A helical surface that sets charged side chains beside nonpolar ones poses a double problem: a binder must pair the charges it shields from water while fitting closely against the hydrocarbon next to them. The site on this hemerythrin-like domain-containing protein from Eubacteriales was such a surface, and the binder was a nanobody.

Target sequence: MLKLNEKYMYGVEEMDTEHAELISRAERLMEAYQKGETDSEIIRLLEYLAAYVVIHFRNEEMLLSSYGYPLLEAHRALHREFKNDVITLQNAIHAEGMTLQSRLKLTHLTTEWIDHHIGSEDKIIADYIKSKRSL

Starting nanobody: QVQLVQSGGGLVQAGGSLRLSCAASVRLSSINFIGWYRQAPGKQRELVADISRSGSPGYADSGKGRFTISRDNAKNTVYLQMNRLKPEDTAVYYCHAIGTLDEVFSAWGQGTQVTVSS

Modelled complex:
């Protein structure tokens, strides 16, 4: 089980606070899925995650823009793809219910994608921000 | 700036009840999700319950069956009714809200202490 704060805390409070909320909500969604909670509960948890990711990505992109991060557009592209995948998953579940394909996508988005993005991509941007703050 | 004003905490004996209130400075229709987290001394903040804009509630296992979240649109207020309280429910409870796509925000209330004595 992912630990909420320690693995993904990089010392940029704006990012760390929002990453903690994202990870906590992803963990709740995955736990609910693994425990066999109802489809309606899974959809509701995904709805929150989708809403929060819009807030987080906008705030993160604004922060990076304020520091002139040179790869901002590439980072925005990763955010756009994730948002689109979540929306597509929500639509598929609404239309077809929880299918095997939807369960596989849910697992990917709430585990592998978040671990890679926050654990790798966001570490790079956090290090960039810290380097700018120390000048 | 969205403000969330909390009330309703305090000291109660085990088995008792409390109702927490969270009044928003905006209409509830502008809030996508609103609810409560709690943080006990030495523990991480954890979700307790929230309610979506459409009125769909969700509960953490710790309070499922004992806690009820509800909303009063006329008062822009969300309530957490906590029944059959246990000493383990002792914590600072924080209201949290996130906005819609039309009004993107994330806001926290000031926190309210709930203490359940044995």
């Amino acid at each position: 089980m992912l630990k909420l704060n320690e693995k993904y805390m990089y010392g940029v409070e704006e990012m760390d606070t929002e990453h903690a909320e994202l990870i906590s909500r992803a963990e709740r969604l995955m736990e609910a899925y693994q425990k066999g909670e109802t489809d309606s509960e899974i959809i509701r948890l995904l709805e929150y995650l989708a809403a929060y990711v819009v807030i987080h990505f906008r705030n993160e992109e604004m922060l990076l823009s304020s520091y002139g991060y040179p790869l901002l557009e590439a980072h925005r592209a990763l955010h756009r793809e994730f948002k689109n995948d979540v929306i597509t998953l929500q639509n598929a579940i609404h239309a077809e219910g929880m299918t095997l394909q939807s369960r596989l996508k849910l697992t990917h988005l709430t585990t592998e994608w978040i671990d890679h993005h926050i654990g790798s991509e966001d570490k790079i941007i956090a290090d960039y921000i810290k380097s700018k703050r120390s000048l | 700036q969205v403000q969330l004003v909390q009330s309703g905490g305090g000291l109660v004996q085990a088995g008792g009840s409390l109702r927490l209130s969270c009044a928003a400075s905006v209409r509830l229709s502008s809030i996508n999700f609103i609810g409560w987290y709690r943080q006990a001394p030495g523990k991480q903040r954890e979700l307790v319950a929230d309610i979506s804009r459409s009125g769909s509630p969700g509960y953490a296992d710790s309070g499922k069956g004992r806690f009820t979240i509800s909303r009063d649109n006329a008062k822009n207020t969300v309530y957490l009714q906590m029944n059959r309280l246990k000493p383990e429910d002792t914590a600072v409870y924080y209201c949290h809200a996130i906005g819609t796509l039309d009004e993107v925000f994330s806001a926290w209330g000031q926190g309210t202490q709930v203490t359940v004595s044995s």

All structures and binding outcomes here were computed estimates, and none was measured. Numbering runs sequentially along each chain and follows no antibody scheme.

At the start, the binder's Asp50 paired with target Arg25 and Arg44, while its Phe33 and Ile98 lay along the target helix running from Arg44 to Ile55. Each candidate carried one binder substitution in the incumbent, the best design so far.

Leu101→Asn changed a CDR3 residue that rested against target Val54. Versus the incumbent, it was predicted to bind better, and it was carried forward. Asn101 only grazed Val54, so the contacts did not explain the gain; a polar amide may have suited a partly exposed position.

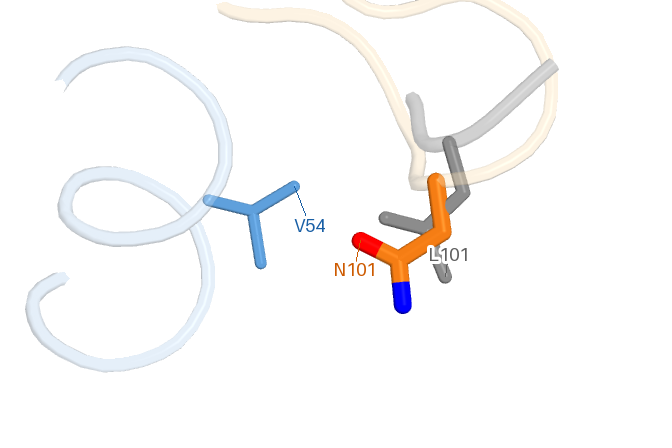
Leu101→Asn beside target Val54, with the old side chain gray, the new one orange and the target in blue. These views use one predicted model apiece and draw its polar contacts as dashes; the description keeps to bonds found in a majority of the models.

Gly58→Ala added a methyl group in CDR2, where the glycine just brushed target Arg44. With this substitution, the binder ended up with far worse predicted binding. Ala58 pressed against Arg44, binder Ser56 gained a hydrogen bond to that arginine, and binder Asp61 no longer lay near the like-charged target Glu37. These seemingly favorable changes left the loss unexplained.

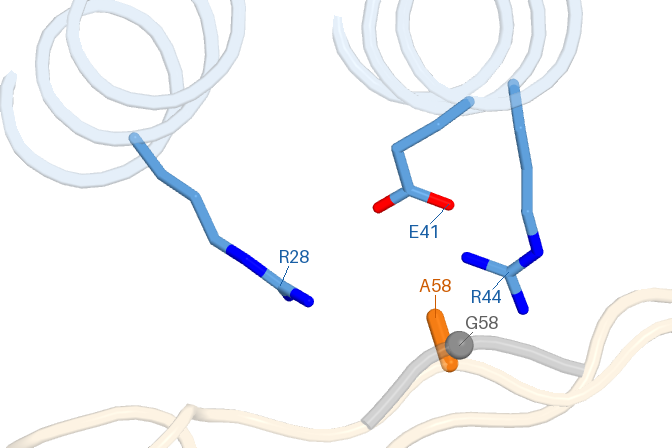
Gly58→Ala with target Arg28, Glu41 and Arg44.

Phe33→Tyr put a hydroxyl on the CDR1 ring that lay against target Arg44, Glu47 and Tyr48. The mutant was expected to bind far less avidly than the incumbent. It could not be placed reliably on the target, perhaps because the hydroxyl found neither room nor a partner.

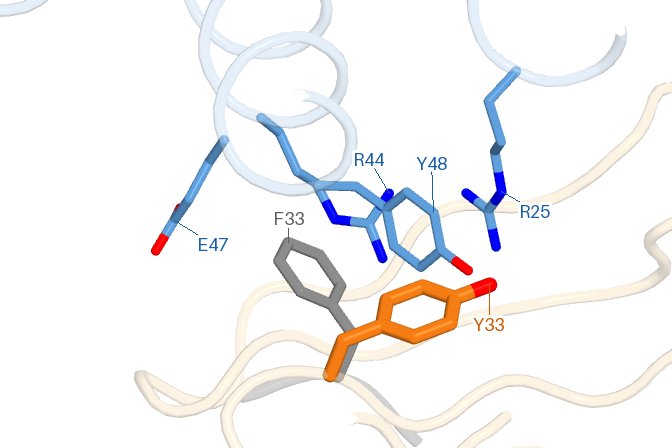
Phe33→Tyr laid onto the earlier design's pose, with target Arg25, Arg44, Glu47 and Tyr48.

Gly58→Phe introduced an aromatic ring at the glycine bordering target Arg44. Against the target, this form performed far worse than the incumbent in the prediction. No dependable binding geometry emerged, and crowding was a plausible cause.

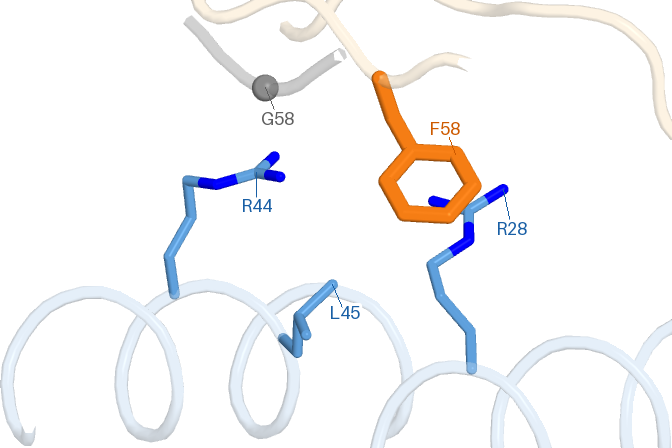
Gly58→Phe with target Arg28, Arg44 and Leu45.

Ile98→Leu moved the branch point of a CDR3 side chain that, in the incumbent, touched target Tyr48, Ala51 and Ile55. This binder was predicted to hold the target far more loosely. Leu98 kept those neighbors and added Tyr52, suggesting that the shape of the fit mattered more than its reach.

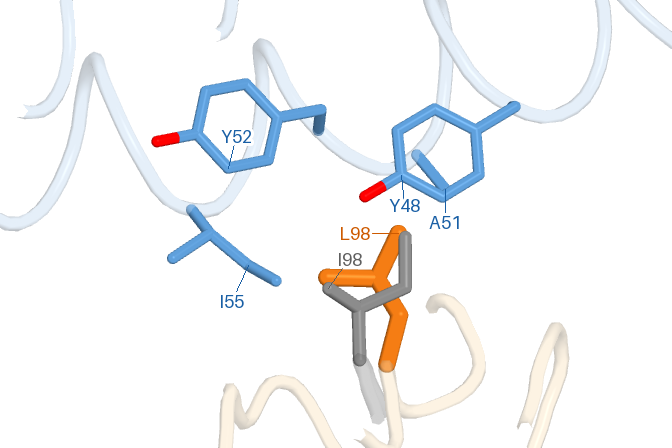
Ile98→Leu with target Tyr48, Ala51, Tyr52 and Ile55.

Asp50→Ser replaced the CDR2 residue that formed salt bridges with target Arg25 and Arg44, and a backbone hydrogen bond with the latter. Versus the incumbent, computed binding was far worse. The complex was left uncertain, probably because a short, neutral side chain could not offset the arginines' charge.

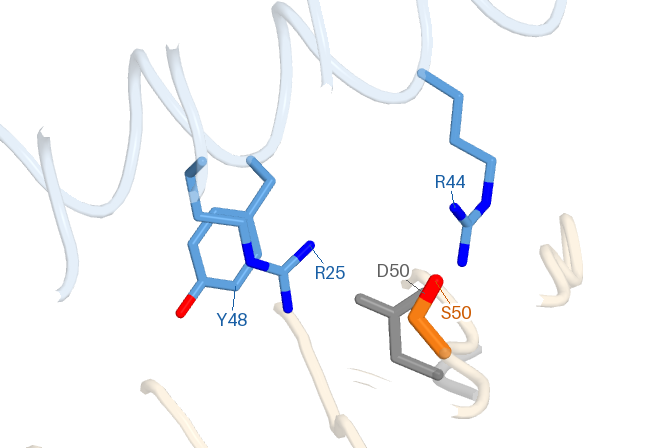
Asp50→Ser laid onto the earlier design's pose, with target Arg25, Arg44 and Tyr48.

Ile51→Ser altered a CDR2 residue in only glancing contact with target Arg44. As for this candidate, it ended up binding far worse in the model, with no trustworthy placement. Isoleucine here usually faces a nanobody's core, so serine may have undermined the support for neighboring Asp50.

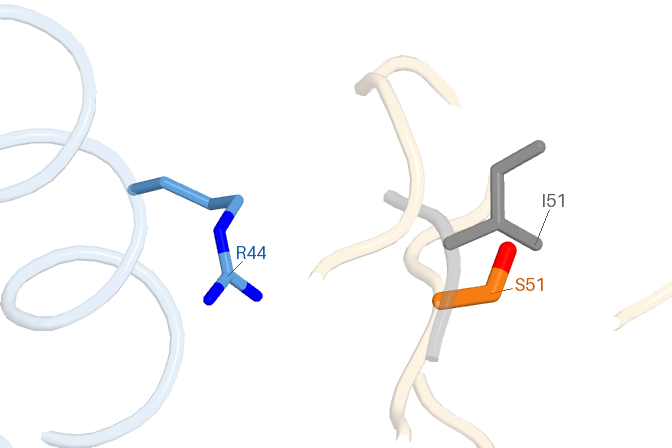
Ile51→Ser with target Arg44.

Asp50→Gln exchanged the carboxylate bridging target Arg25 and Arg44 for a longer, neutral amide. The mutant was expected to bind much less avidly than the incumbent, and its position on the target was unresolved. Together with the serine result, this suggested that hydrogen bonding could not stand in for charge.

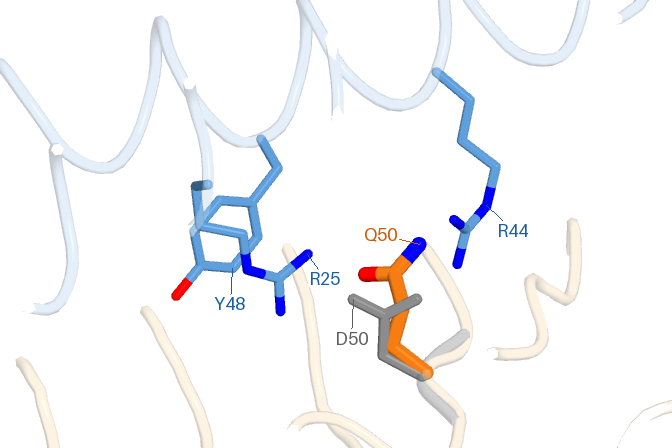
Asp50→Gln laid onto the earlier design's pose, with target Arg25, Arg44 and Tyr48.

Phe105→Leu trimmed a CDR3 residue that skimmed target Ile55. This form was predicted to perform on a par with the incumbent, which was retained. Leu105 remained just as peripheral, which probably explained the tolerance. Elsewhere, binder Asn32 met target Ala51, binder Thr100 met target Ala51 and Val54, and binder Asp61 parted from target Glu37, all without evident benefit.

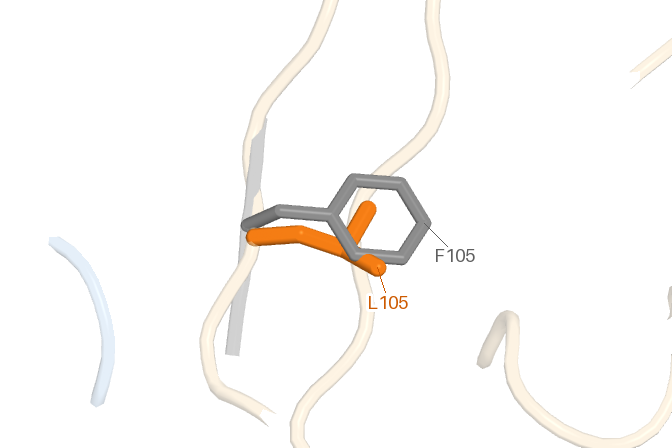
Phe105→Leu, with no target residue near enough to be drawn.

Phe33→Leu set an aliphatic group in place of the ring against target Arg44, Glu47 and Tyr48. The modelled hold on the target was far looser. No reliable arrangement was found, and hydrophobicity alone appeared insufficient at this position.

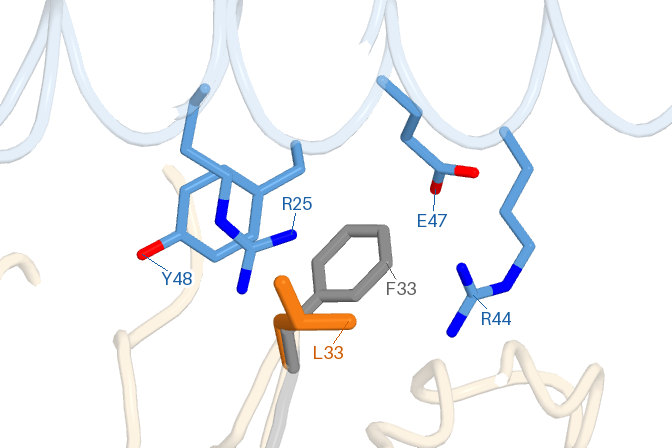
Phe33→Leu laid onto the earlier design's pose, with target Arg25, Arg44, Glu47 and Tyr48.

Gly58→Tyr placed a phenol where glycine lightly touched target Arg44. Versus the incumbent, it was predicted to bind far worse, and its placement was uncertain. Since alanine and phenylalanine had also fared badly, the position probably required glycine's small size or backbone freedom.

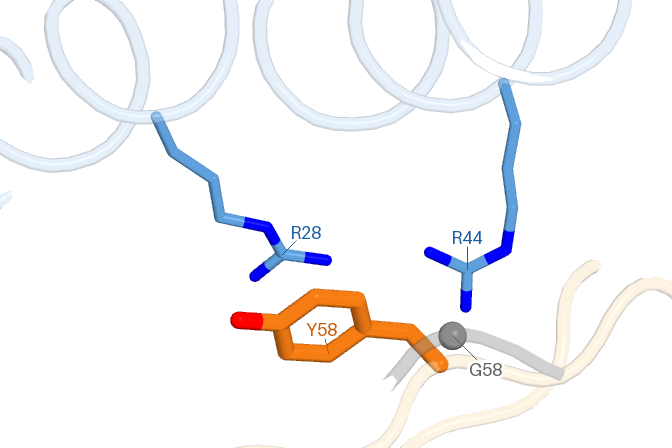
Gly58→Tyr with target Arg28 and Arg44.

Ile98→Val shortened the side chain lying on target Tyr48, Ala51 and Ile55. With valine, the binder ended up with far worse computed binding. Val98 touched Tyr48, Tyr52 and Ile55 but not Ala51. It preserved isoleucine's branching near the backbone, yet may have filled the space too poorly.

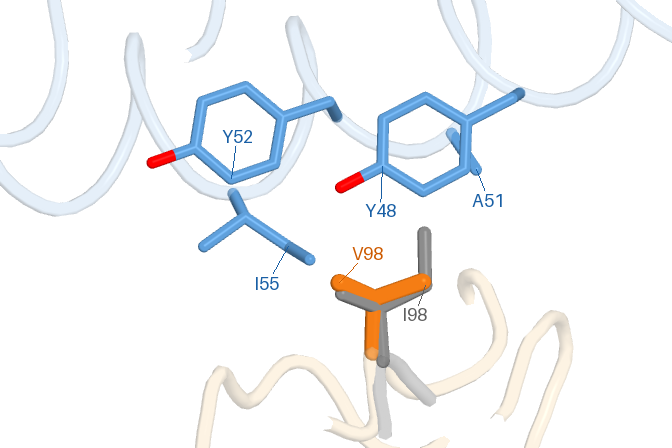
Ile98→Val with target Tyr48, Ala51, Tyr52 and Ile55.

Phe33→Asn brought a small amide to the position in contact with target Arg44, Glu47 and Tyr48. The mutant was expected to bind far less avidly than the incumbent and gave no well-defined complex. All the replacements tried here pointed to a need for a flat, nonpolar ring.

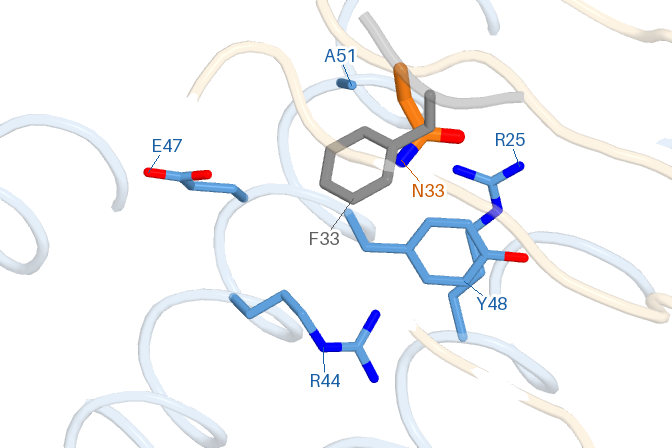
Phe33→Asn with target Arg25, Arg44, Glu47, Tyr48 and Ala51.

Ser56→Tyr enlarged a CDR2 residue joined to target Arg44 by a backbone hydrogen bond. Against the target, this form was predicted to perform worse than the incumbent. Tyr56 leaned on Arg44 but the hydrogen bond was gone, apparently a poor exchange.

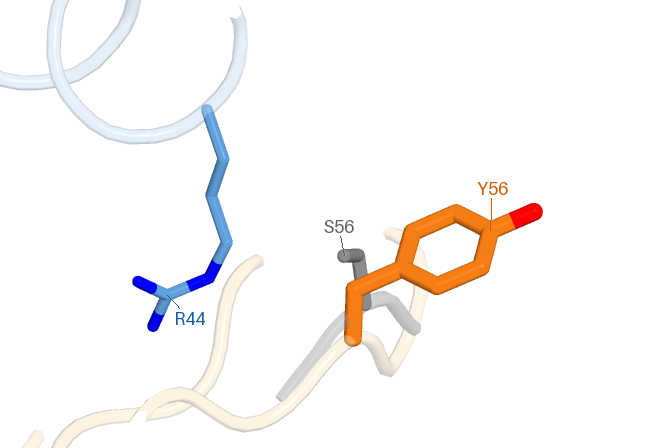
Ser56→Tyr with target Arg44.

Glu103→Asp shortened an acidic CDR3 residue that had no persistent contact with the target. Modelled binding was much like that of the incumbent, which stayed in place. Asp103 likewise found no lasting partner, as would befit a charge facing solvent.

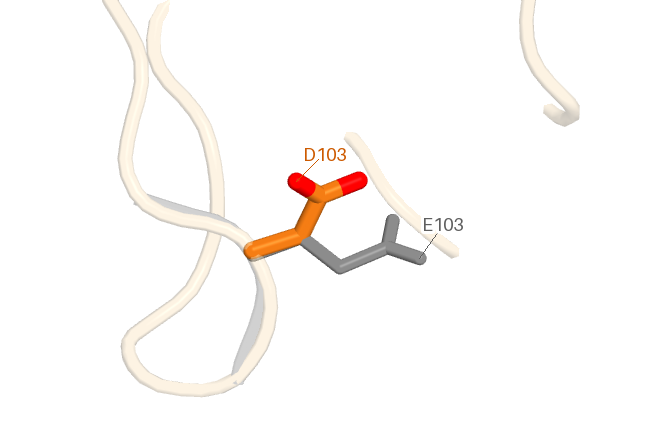
Glu103→Asp, with no target residue near enough to be drawn.

Gly99→Ser added a small side chain in CDR3, at the fringe of target Ile55. Versus the incumbent, it was predicted to bind better, and it was kept alongside Asn101. Ser99 still scarcely reached Ile55, but binder Asn32 settled against target Ala51, binder Thr100 against target Ala51 and Val54, and binder Asp61 drew away from target Glu37. The same shifts had accompanied the neutral Phe105→Leu, so they could not alone explain the gain. Serine may also have stiffened the loop.

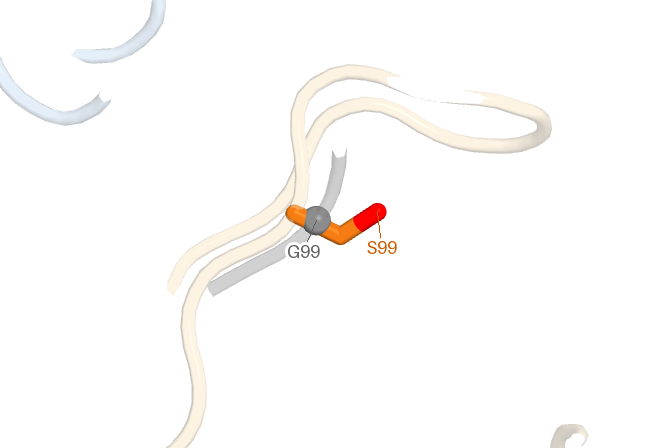
Gly99→Ser, with no target residue near enough to be drawn.

Ile98→Leu recurred in the new incumbent, where isoleucine touched target Tyr48, Tyr52 and Ile55. In this setting, the binder was predicted to hold the target far more loosely. Leu98 added target Ala51, while binder Ser106 gained contact with target Ile55 and binder Val104 lost it. The altered branching may have disturbed the seating of CDR3.

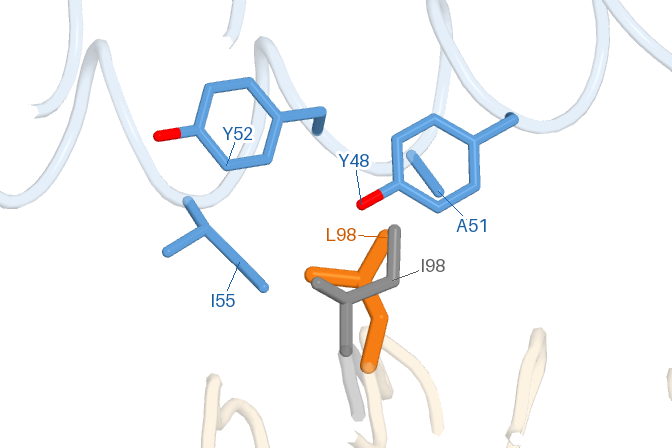
Ile98→Leu in the Ser99 design, with target Tyr48, Ala51, Tyr52 and Ile55.

The best design overall was Leu101→Asn + Gly99→Ser, which had a confidently modelled interface and was predicted to bind far better than the starting nanobody.

Final sequence: QVQLVQSGGGLVQAGGSLRLSCAASVRLSSINFIGWYRQAPGKQRELVADISRSGSPGYADSGKGRFTISRDNAKNTVYLQMNRLKPEDTAVYYCHAISTNDEVFSAWGQGTQVTVSS

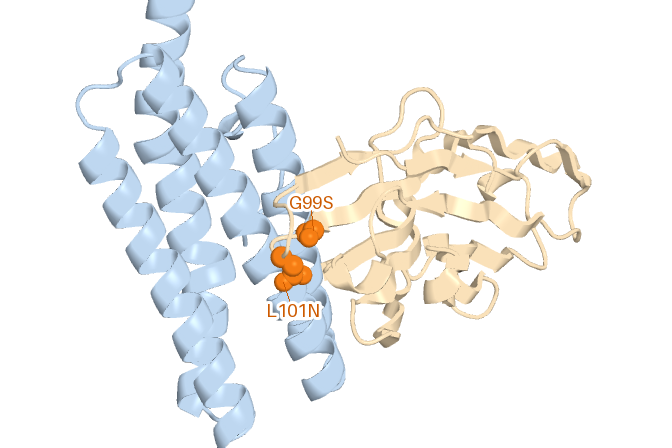
The final complex, with the target pale blue, the binder pale orange, and the side chains from Leu101→Asn + Gly99→Ser as orange spheres.

The predictions favored a binder with a carboxylate at position 50 to pair with target Arg25 and Arg44, phenylalanine at 33 against target Arg44, Glu47 and Tyr48, and isoleucine at 98 against target Tyr48, Tyr52 and Ile55. Around these lay contacts untested by substitution. Binder Tyr37 hydrogen-bonded to target Glu21 and Arg25, binder Leu47 and Tyr59 engaged target Arg28, binder Asp61 paired with target Lys35, and binder Asn32, Thr100 and Val104 covered the target helix from Ala51 to Arg58.

The predicted gains came from small polar residues at the margin of the interface, serine at binder position 99 and asparagine at 101, while conservative changes at 103 and 105 were tolerated. The predictions disfavored neutralizing the binder's Asp50, reshaping Phe33 or Ile98 even modestly, replacing Ile51 with a small polar residue, and adding bulk at Gly58 or Ser56, even where the new side chain made more contact with the target.